Researcher: The target is an HTH luxR-type domain-containing protein from a Dehalococcoidia bacterium.

Target sequence: MPASRYHELPPRLRPVLVELIKGQTNAEIASSCALTVHTIEKYVSDLLAFFQCRNRTELISRTLRGEFGDLTDFGEVSV

Starting antibody Fv, numbered sequentially along each chain: VH: QVQLTESGPGLVAPSQSLSITCTVSGFSLTSNGVHWVRQPPGKGLEWLVVIYAEGFTDYNSALKSRLSISKDNSKSQVFLKMNSLQTDDTAMYYCARFQPEDYWGQGTTLTVSS VL: DIELTQSPATLSVTPGDSVSLSCRASQSGDFSVHWYQQKSHESPRLLIKYDKLLESGIPSRFSGSGSGTDFTLSINSVETEDFGMYFCQQSDDKSYTFGGGTKLEIK

Structure prediction before any mutation:
Amino acid sequence: MPASRYHELPPRLRPVLVELIKGQTNAEIASSCALTVHTIEKYVSDLLAFFQCRNRTELISRTLRGEFGDLTDFGEVSV
Amino acid sequence: QVQLTESGPGLVAPSQSLSITCTVSGFSLTSNGVHWVRQPPGKGLEWLVVIYAEGFTDYNSALKSRLSISKDNSKSQVFLKMNSLQTDDTAMYYCARFQPEDYWGQGTTLTVSS
Amino acid sequence: DIELTQSPATLSVTPGDSVSLSCRASQSGDFSVHWYQQKSHESPRLLIKYDKLLESGIPSRFSGSGSGTDFTLSINSVETEDFGMYFCQQSDDKSYTFGGGTKLEIK
């Protein structure tokens, strides 16, 4: 298994990814993270660039398939 | 294949306004943001503004009072306007998509001169 | 607002040398640093994103490092096609600020 990509994730993006893979909408993520919807949209775009995904659906699918590392490692990644 | 192409007036008199267009292909403006960046001759890069997929915008704070950005998603066009041009606004103007992968247009030159 | 200071302004090297280009932020924060190359008469090209991630298609002789206020682009064994301008760029929740650039030129 290649090294986990999650430990390199910028700290501001990590809580957004956690909520995103739960299937939450941007409004729900904004509420959960205490951020504006505008900021969440920007951070989702940053997540797409970081993981080299074309869209939100691809990011969620590839994350859940373990392509960026083991999901159990996700909560253990130091920011 | 992702492409961005800038088009503009080339030469503009001082105190007038710039209006330049970025035409994109290979991606949708409803899915990706587009940025404007300029580069004066022999100088560095200066980020100007972004319009995001949902229409939110962020501006370079030093230039915000003179800039506006808009888009027409159905025409795949992004529009930059800059007011009160001076000679130091002479530069190459680029549009670019930074995410998810970085792509730049070839740029269009603006000369501000009497 | 974060300002980026790049040094040196010009770096003269011979192909095969290994070099490091500096980008210093005016303050620390939760932002990312990206590195661009620009060759004469060309548009900028992204090399490194989010401090250290290599962009697709970029040779592995390019690497990024740093944290806090000090960021570095390293080129291991400079090749003739590497000469040109290098810009760092900061991004955070609302801005995308470029540094002033470093010119890498042949000695």

Modeller: Every structure and outcome here is a computed prediction, with no experimental check behind it.

Researcher: The first step is heavy-chain P100L, replacing a CDR-H3 proline that rests against target Cys53. What happens?

Modeller: It is predicted to bind worse. Leucine lies against target Gln52 instead, and neighbouring heavy-chain Gln99 trades its packing on target Ser45 and Ala49 for a hydrogen bond to Ser45. The larger side chain may displace the loop.

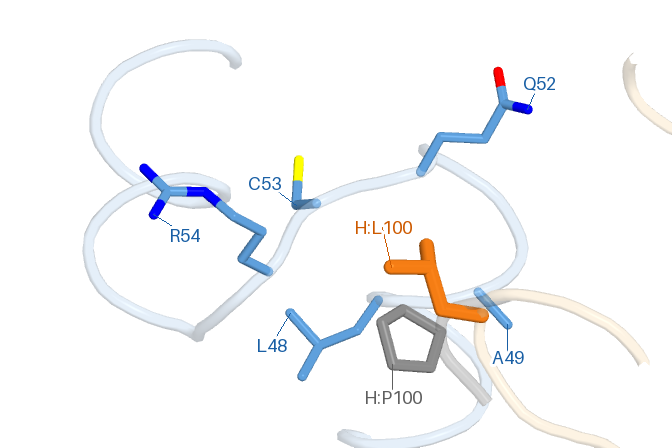
Heavy-chain P100L near target Gln52 and Cys53, with the old side chain gray, the new one orange and target residues blue. These views use one predicted model apiece and draw its polar contacts as dashes; the text goes by what most predictions agree on, which may be fewer bonds.

Researcher: What about light-chain S91K? That CDR-L3 serine only grazes target Arg12.

Modeller: It is expected to hurt badly, and no reliable binding pose emerges. A long, positive side chain probably crowds this spot and repels the arginine.

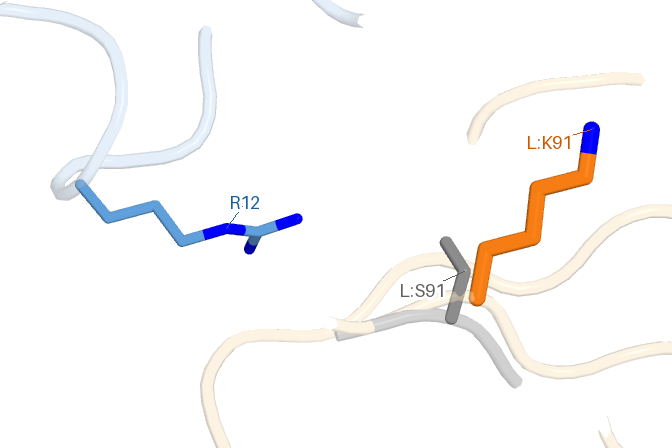
Light-chain S91K beside target Arg12.

Researcher: Next is heavy-chain E54R+D58V with light-chain Y96W. Glu54 lies against target Glu41 despite their shared charge, while Asp58 and Tyr96 hydrogen-bond to target His38 and Lys42, respectively.

Modeller: The predicted effect is strongly negative, with no dependable pose. Arginine might suit Glu41, but disturbing the hydrogen bonds may outweigh that. The individual effects cannot be separated.

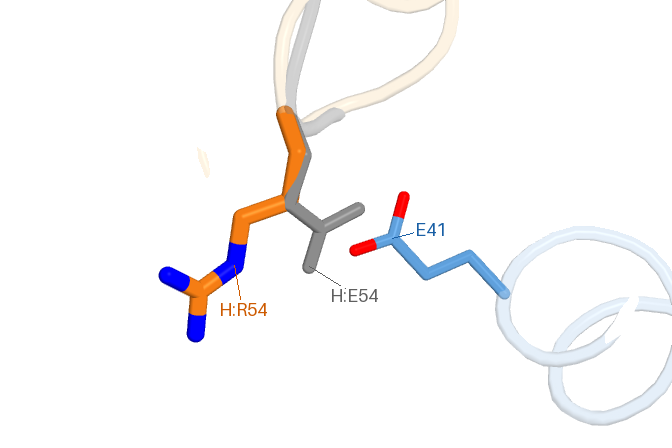
Heavy-chain E54R near target Glu41, overlaid on the earlier design's pose.

Researcher: And heavy-chain F56A? This CDR-H2 ring packs against target His38 and Glu41.

Modeller: It is expected to reduce affinity sharply, and the antibody can no longer be placed with confidence. Alanine's methyl group presumably cannot cover the helix surface that the ring does.

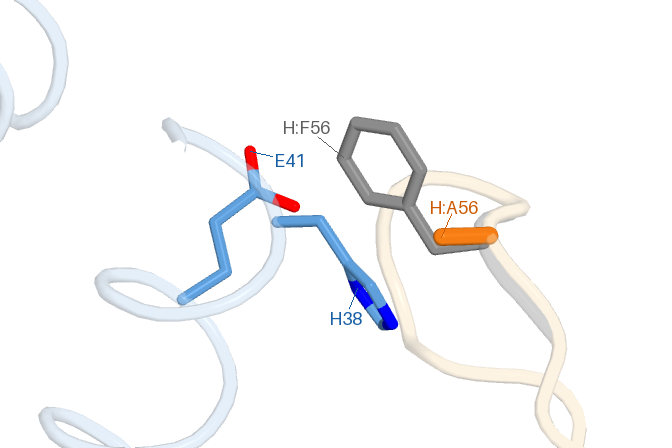
Heavy-chain F56A near target His38 and Glu41, overlaid on the earlier pose.

Researcher: How does heavy-chain Y52S+P100L with light-chain Y96I fare? Tyr52 leans on target Lys42, Tyr96 hydrogen-bonds to it, and Pro100 meets target Cys53.

Modeller: It is predicted to bind far worse, without a trustworthy pose. P100L is already unfavorable alone, and removing both aromatic partners of Lys42 plausibly adds to the damage.

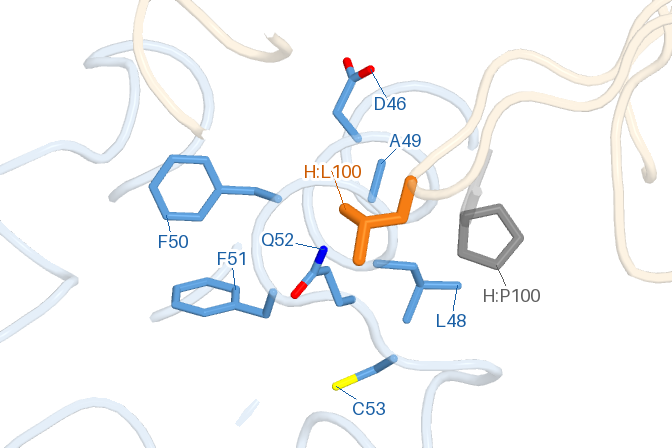
Heavy-chain P100L near target Ala49, Gln52 and Cys53, overlaid on the earlier pose.

Researcher: Now light-chain D30Q+S91Y+K94Y. Asp30 packs against target Pro11 and Arg12, forming a salt bridge with the arginine and a hydrogen bond to its backbone. Ser91 and Lys94 just brush target Arg12 and Lys42, respectively.

Modeller: This is predicted to be very harmful, so the starting design remains the running best. The new contacts are uncertain, but neutral glutamine cannot keep the salt bridge, and tyrosine may be too bulky at position 91.

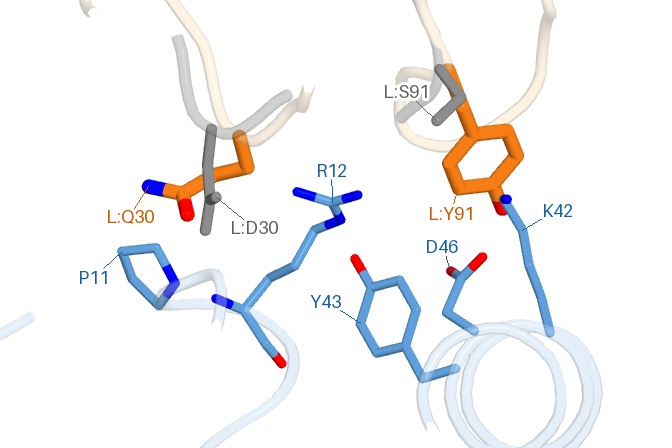
Light-chain D30Q+S91Y near target Pro11, Arg12 and Lys42, overlaid on the earlier pose.

Researcher: What of heavy-chain P100G with light-chain K49G+E55R? Pro100 touches target Cys53, framework Lys49 hydrogen-bonds to the backbone of target Ala49, and Glu55 in CDR-L2 scarcely reaches target Gln52.

Modeller: The combination is expected to help and becomes the running best. Gly100 makes a backbone-to-backbone hydrogen bond with Cys53. Gly49 has no stable contact, but Arg55 takes over the bond to Ala49 and packs against Gln52, although it sits near the like charge of target Arg5. Heavy-chain Gln99 gains contact with target Leu48, while light-chain Tyr50 loses a hydrogen bond to target Asp46.

Glycine may let CDR-H3 approach the target backbone, and unlike proline it has an amide hydrogen to donate. Still, no substitution can take the credit alone.

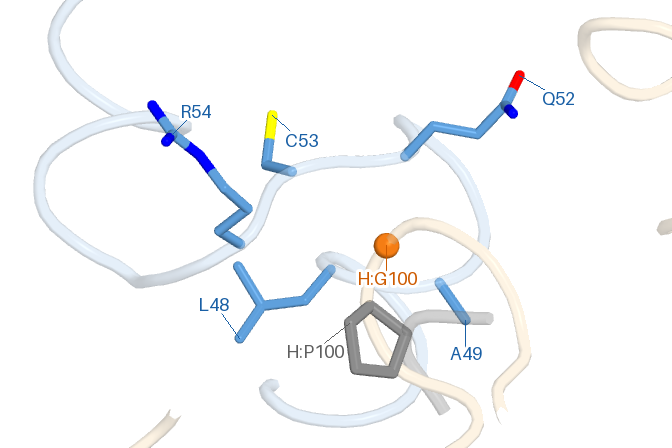
Heavy-chain P100G near target Leu48, Gln52 and Cys53.

Researcher: On that design comes heavy-chain E54L with light-chain S32G+L54I. Glu54 meets target Glu41 through packing and a backbone hydrogen bond, Ser32 hydrogen-bonds to target Arg12, and light-chain Leu54 has no lasting target contact.

Modeller: It is predicted to bind much worse, with no credible pose. Removing the repulsion with Glu41 is not enough here, perhaps because glycine gives up serine's hydroxyl and loosens CDR-L1.

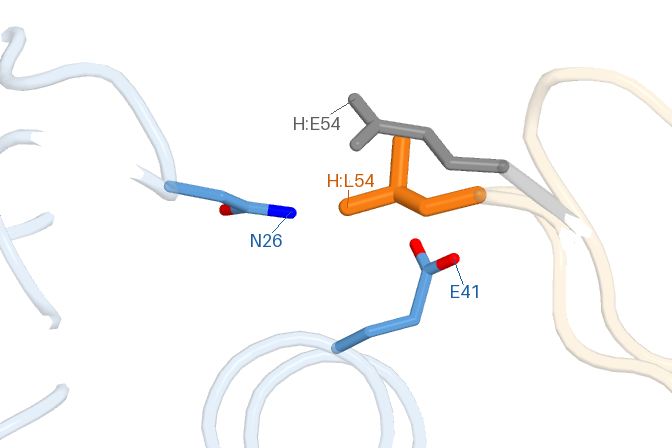
Heavy-chain E54L near target Asn26 and Glu41, overlaid on the earlier pose.

Researcher: And heavy-chain E54Y+E101D with light-chain D93E? Glu54 still faces target Glu41, Glu101 makes no consistent contact, and Asp93 rests on target Tyr43.

Modeller: The predicted effect is strongly negative, and there are no reliable contacts to explain it. Each replacement of heavy-chain Glu54 has fared poorly, but always alongside other substitutions, so its own importance is unresolved.

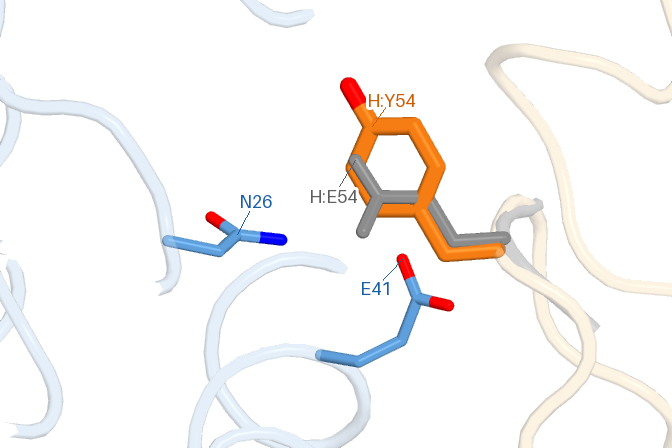
Heavy-chain E54Y near target Asn26 and Glu41, overlaid on the earlier pose.

Researcher: Next is heavy-chain S31D+F98R with light-chain F31N. The old residues only skim target Leu48, Ala49 and Arg12, in that order.

Modeller: This step is expected to enhance affinity, and all three substitutions carry forward. Asp31 packs against target Asn55, Arg98 lightly touches target Asp46 and Ala49, and Asn31 still only skims Arg12. Light-chain Asp93 gains a salt bridge with Arg12 and swaps packing on target Tyr43 for a hydrogen bond, while light-chain Ser91 loses a backbone bond to Arg12. Better charge matching may contribute, though part of the benefit looks indirect.

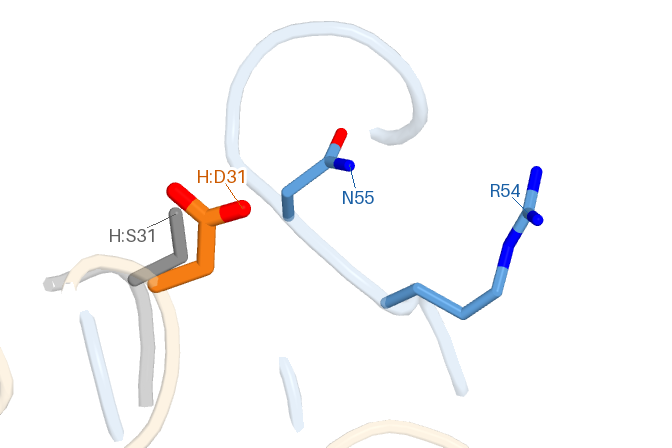
Heavy-chain S31D beside target Arg54 and Asn55.

Researcher: What does light-chain S32P do? In the running best, this serine just grazes target Pro10.

Modeller: It is predicted to be harmful. Proline packs against Pro10 and light-chain Asn31 gains a hydrogen bond to target Arg12, but light-chain Asp30 loses packing and hydrogen bonds with that arginine. The rigid ring probably bends CDR-L1 out of a more useful arrangement.

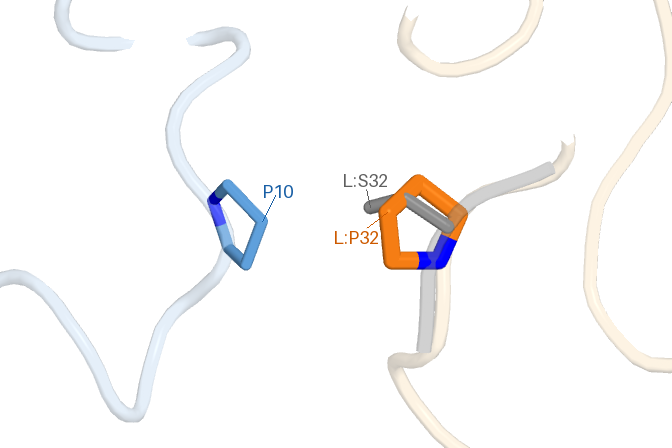
Light-chain S32P beside target Pro10.

Researcher: Then heavy-chain D31I+Y52K+F56Y. Asp31 touches target Asn55, and Tyr52 lies across target Glu41, Lys42 and Ser45. Phe56 covers target Val37, His38 and Glu41, with its backbone bonded to Glu41.

Modeller: That is expected to hurt greatly, leaving the pose uncertain. Lysine puts a positive charge by Lys42 where a ring used to pack, a plausible cause, though either other substitution could contribute.

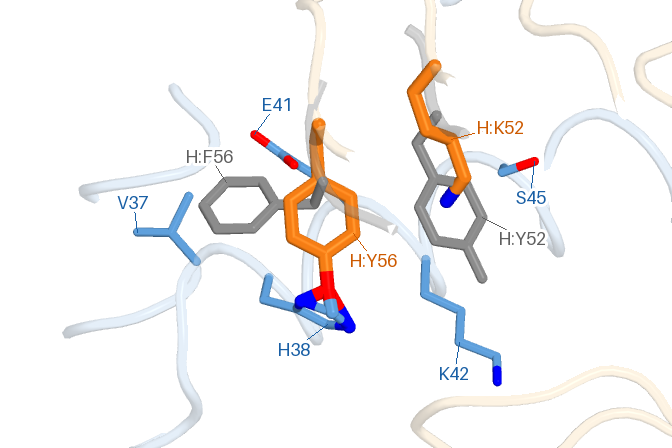
Heavy-chain Y52K+F56Y near target His38, Glu41 and Lys42.

Researcher: How about light-chain R55M? The arginine hydrogen-bonds to the backbone of target Ala49 and lies against target Gln52.

Modeller: It is predicted to bind worse. Methionine hardly reaches Gln52 and cannot donate that hydrogen bond, and light-chain Asp30 and Tyr96 lose contacts too. This suggests that arginine's polar tip matters at the end of this target helix.

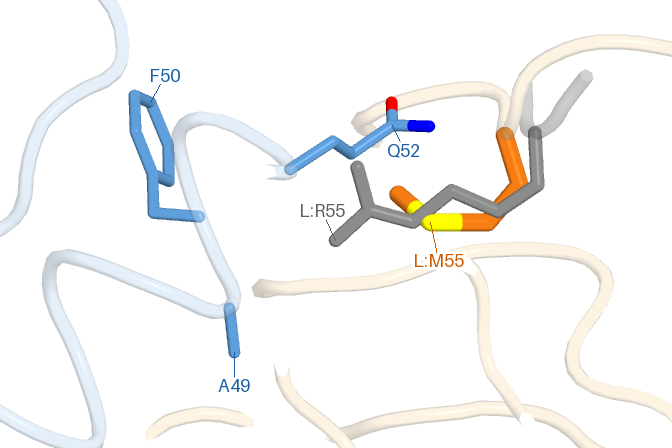
Light-chain R55M near target Ala49, Phe50 and Gln52.

Researcher: Consider heavy-chain Q99D+G100P with light-chain R55E. Gln99 hydrogen-bonds to target Ser45 and touches target Leu48, Gly100 pairs with the backbone of target Cys53, and Arg55 holds target Ala49 and Gln52.

Modeller: It is expected to reduce affinity severely, and no convincing pose remains. Aspartate has less reach, proline lacks an amide hydrogen, and glutamate cannot donate to a backbone carbonyl, so adjacent anchors probably fail together.

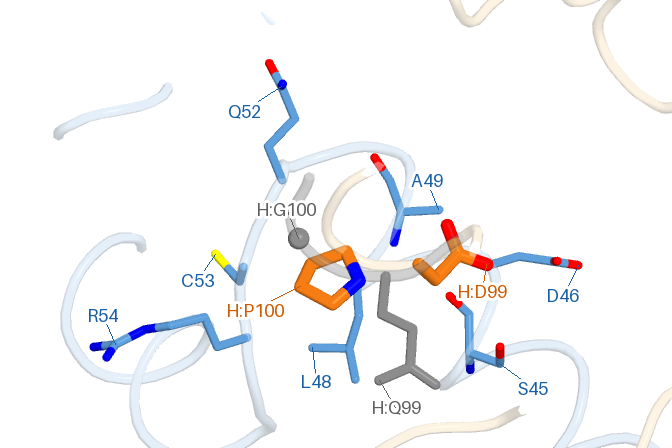
Heavy-chain Q99D+G100P near target Ser45, Leu48 and Cys53, overlaid on the earlier pose.

Researcher: And light-chain S32V, at the serine that brushes target Pro10?

Modeller: The predicted effect is negative. Valine packs against Pro10, but target Arg12 loses its backbone bond to light-chain Asp30 and its salt bridge with light-chain Asp93. As with proline, added packing seems to come at the expense of the hold on Arg12.

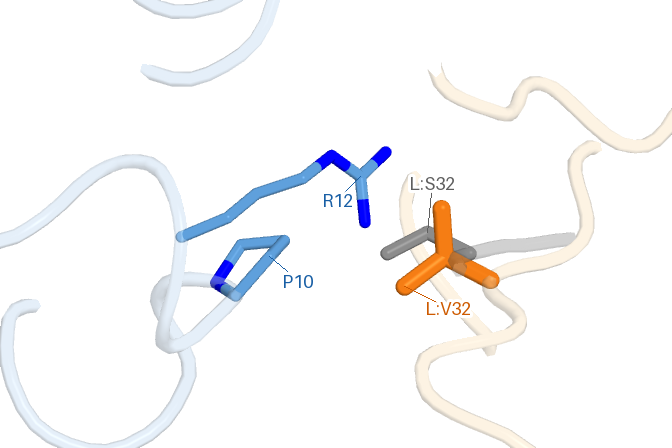
Light-chain S32V near target Pro10 and Arg12.

Researcher: What about light-chain L53F? This CDR-L2 leucine sits against target Arg5 and Phe50.

Modeller: It is expected to hurt. The ring keeps both contacts and adds target Glu8, but light-chain Arg55 loses its bond to the backbone of target Ala49. The extra bulk may nudge the loop away.

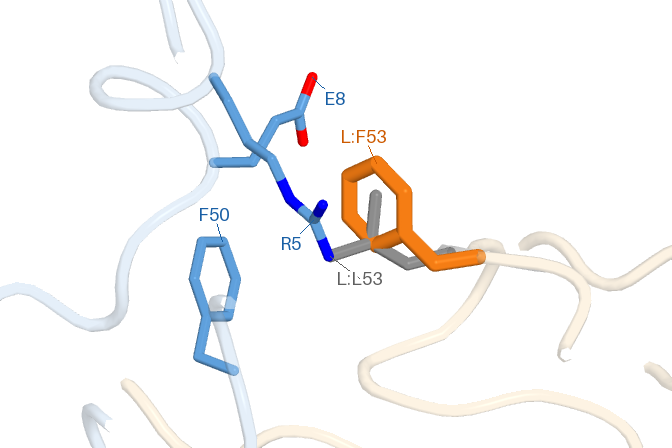
Light-chain L53F near target Arg5, Glu8 and Phe50.

Researcher: Now heavy-chain F56I+T57R with light-chain S91A. Phe56 covers target Val37, His38 and Glu41, the Thr57 backbone bonds to His38, and Ser91 lightly touches target Arg12 and Lys42.

Modeller: It is predicted to bind far worse. Ile56 keeps packing on His38 and Glu41 but loses Val37 and its backbone bond to Glu41. Arg57 merely grazes His38, as Ala91 does Arg12. Heavy-chain Tyr52 and Glu54 also lose contacts with Glu41, suggesting that CDR-H2 as a whole sits less snugly.

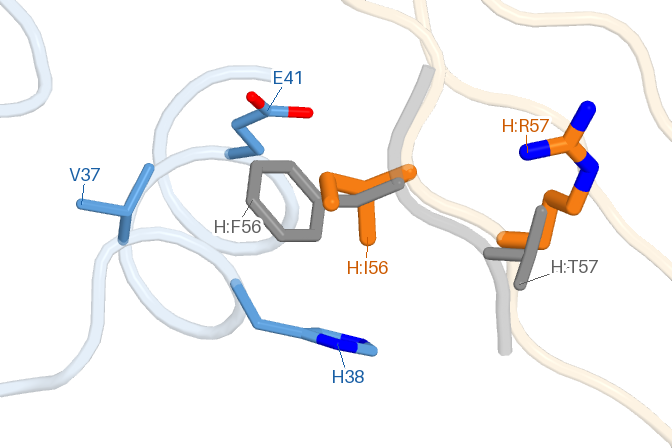
Heavy-chain F56I+T57R near target Val37, His38 and Glu41.

Researcher: And heavy-chain Q99E? The glutamine hydrogen-bonds to target Ser45 and rests on target Leu48.

Modeller: It is predicted to be helpful and is kept. Glutamate preserves both contacts and adds packing against Ser45. Heavy-chain Asn32 and Gly100 gain hydrogen bonds to the backbones of target Arg54 and Leu48, respectively. On the other side, light-chain Asp93 loses its salt bridge with target Arg12, and light-chain Arg55 again nears target Arg5. Keeping glutamine's length while adding a negative charge near Arg54 may seat the heavy chain better.

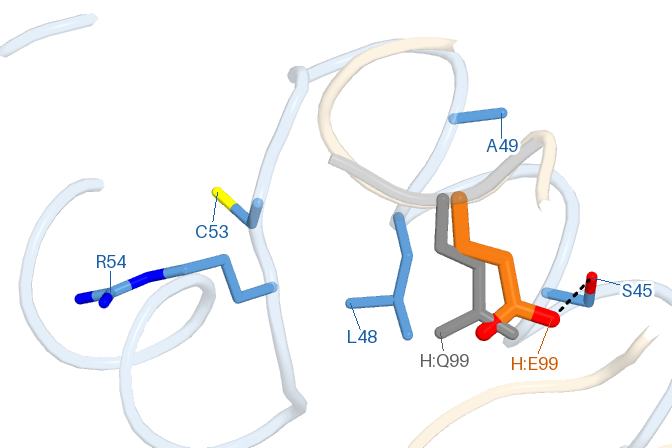
Heavy-chain Q99E near target Ser45, Leu48 and Arg54.

Researcher: Which design comes out best overall?

Modeller: The one carrying heavy-chain S31D+F98R+Q99E+P100G and light-chain F31N+K49G+E55R. It is predicted to bind far better than the start, with a confidently modelled interface.

Its sequence is: VH: QVQLTESGPGLVAPSQSLSITCTVSGFSLTDNGVHWVRQPPGKGLEWLVVIYAEGFTDYNSALKSRLSISKDNSKSQVFLKMNSLQTDDTAMYYCARREGEDYWGQGTTLTVSS VL: DIELTQSPATLSVTPGDSVSLSCRASQSGDNSVHWYQQKSHESPRLLIGYDKLLRSGIPSRFSGSGSGTDFTLSINSVETEDFGMYFCQQSDDKSYTFGGGTKLEIK

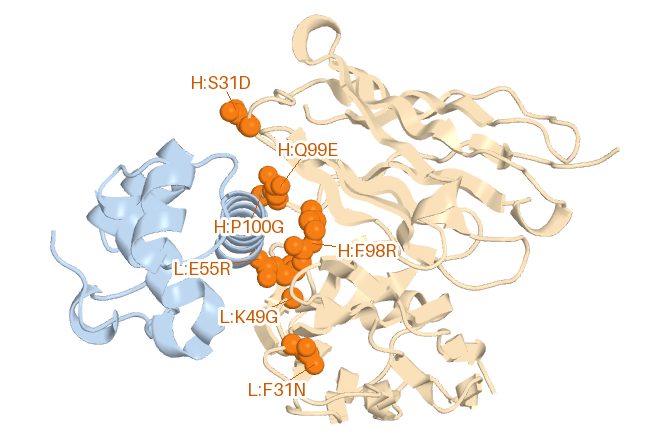
The whole final complex, with the target pale blue, the binder pale orange and side chains that differ from the start as orange spheres.

Researcher: So what does this target want from a binder?

Modeller: Along the target helix from Val37 to Phe50, the predictions favor aromatic packing supported by hydrogen bonds. The rings come from heavy-chain Tyr52 and Phe56 and light-chain Tyr50 and Tyr96, with the clearest evidence for Phe56. Heavy-chain Asp58 bonds to target His38, and in the final design heavy-chain Arg98 forms a salt bridge with target Asp46.

Where that helix runs into a loop, they favor hydrogen bonds to the target backbone, from a small, flexible heavy-chain Gly100 and a long donor at light-chain Arg55, with glutamate at heavy-chain position 99 alongside. At target Arg12, they favor an acidic light-chain Asp30, with serines kept at light-chain positions 32 and 91.

They disfavor stripping the ring from heavy-chain Phe56, placing lysine beside target Arg12, and adding hydrophobic bulk at heavy-chain position 100 or light-chain positions 32 and 53, where new packing comes with the loss of existing hydrogen bonds.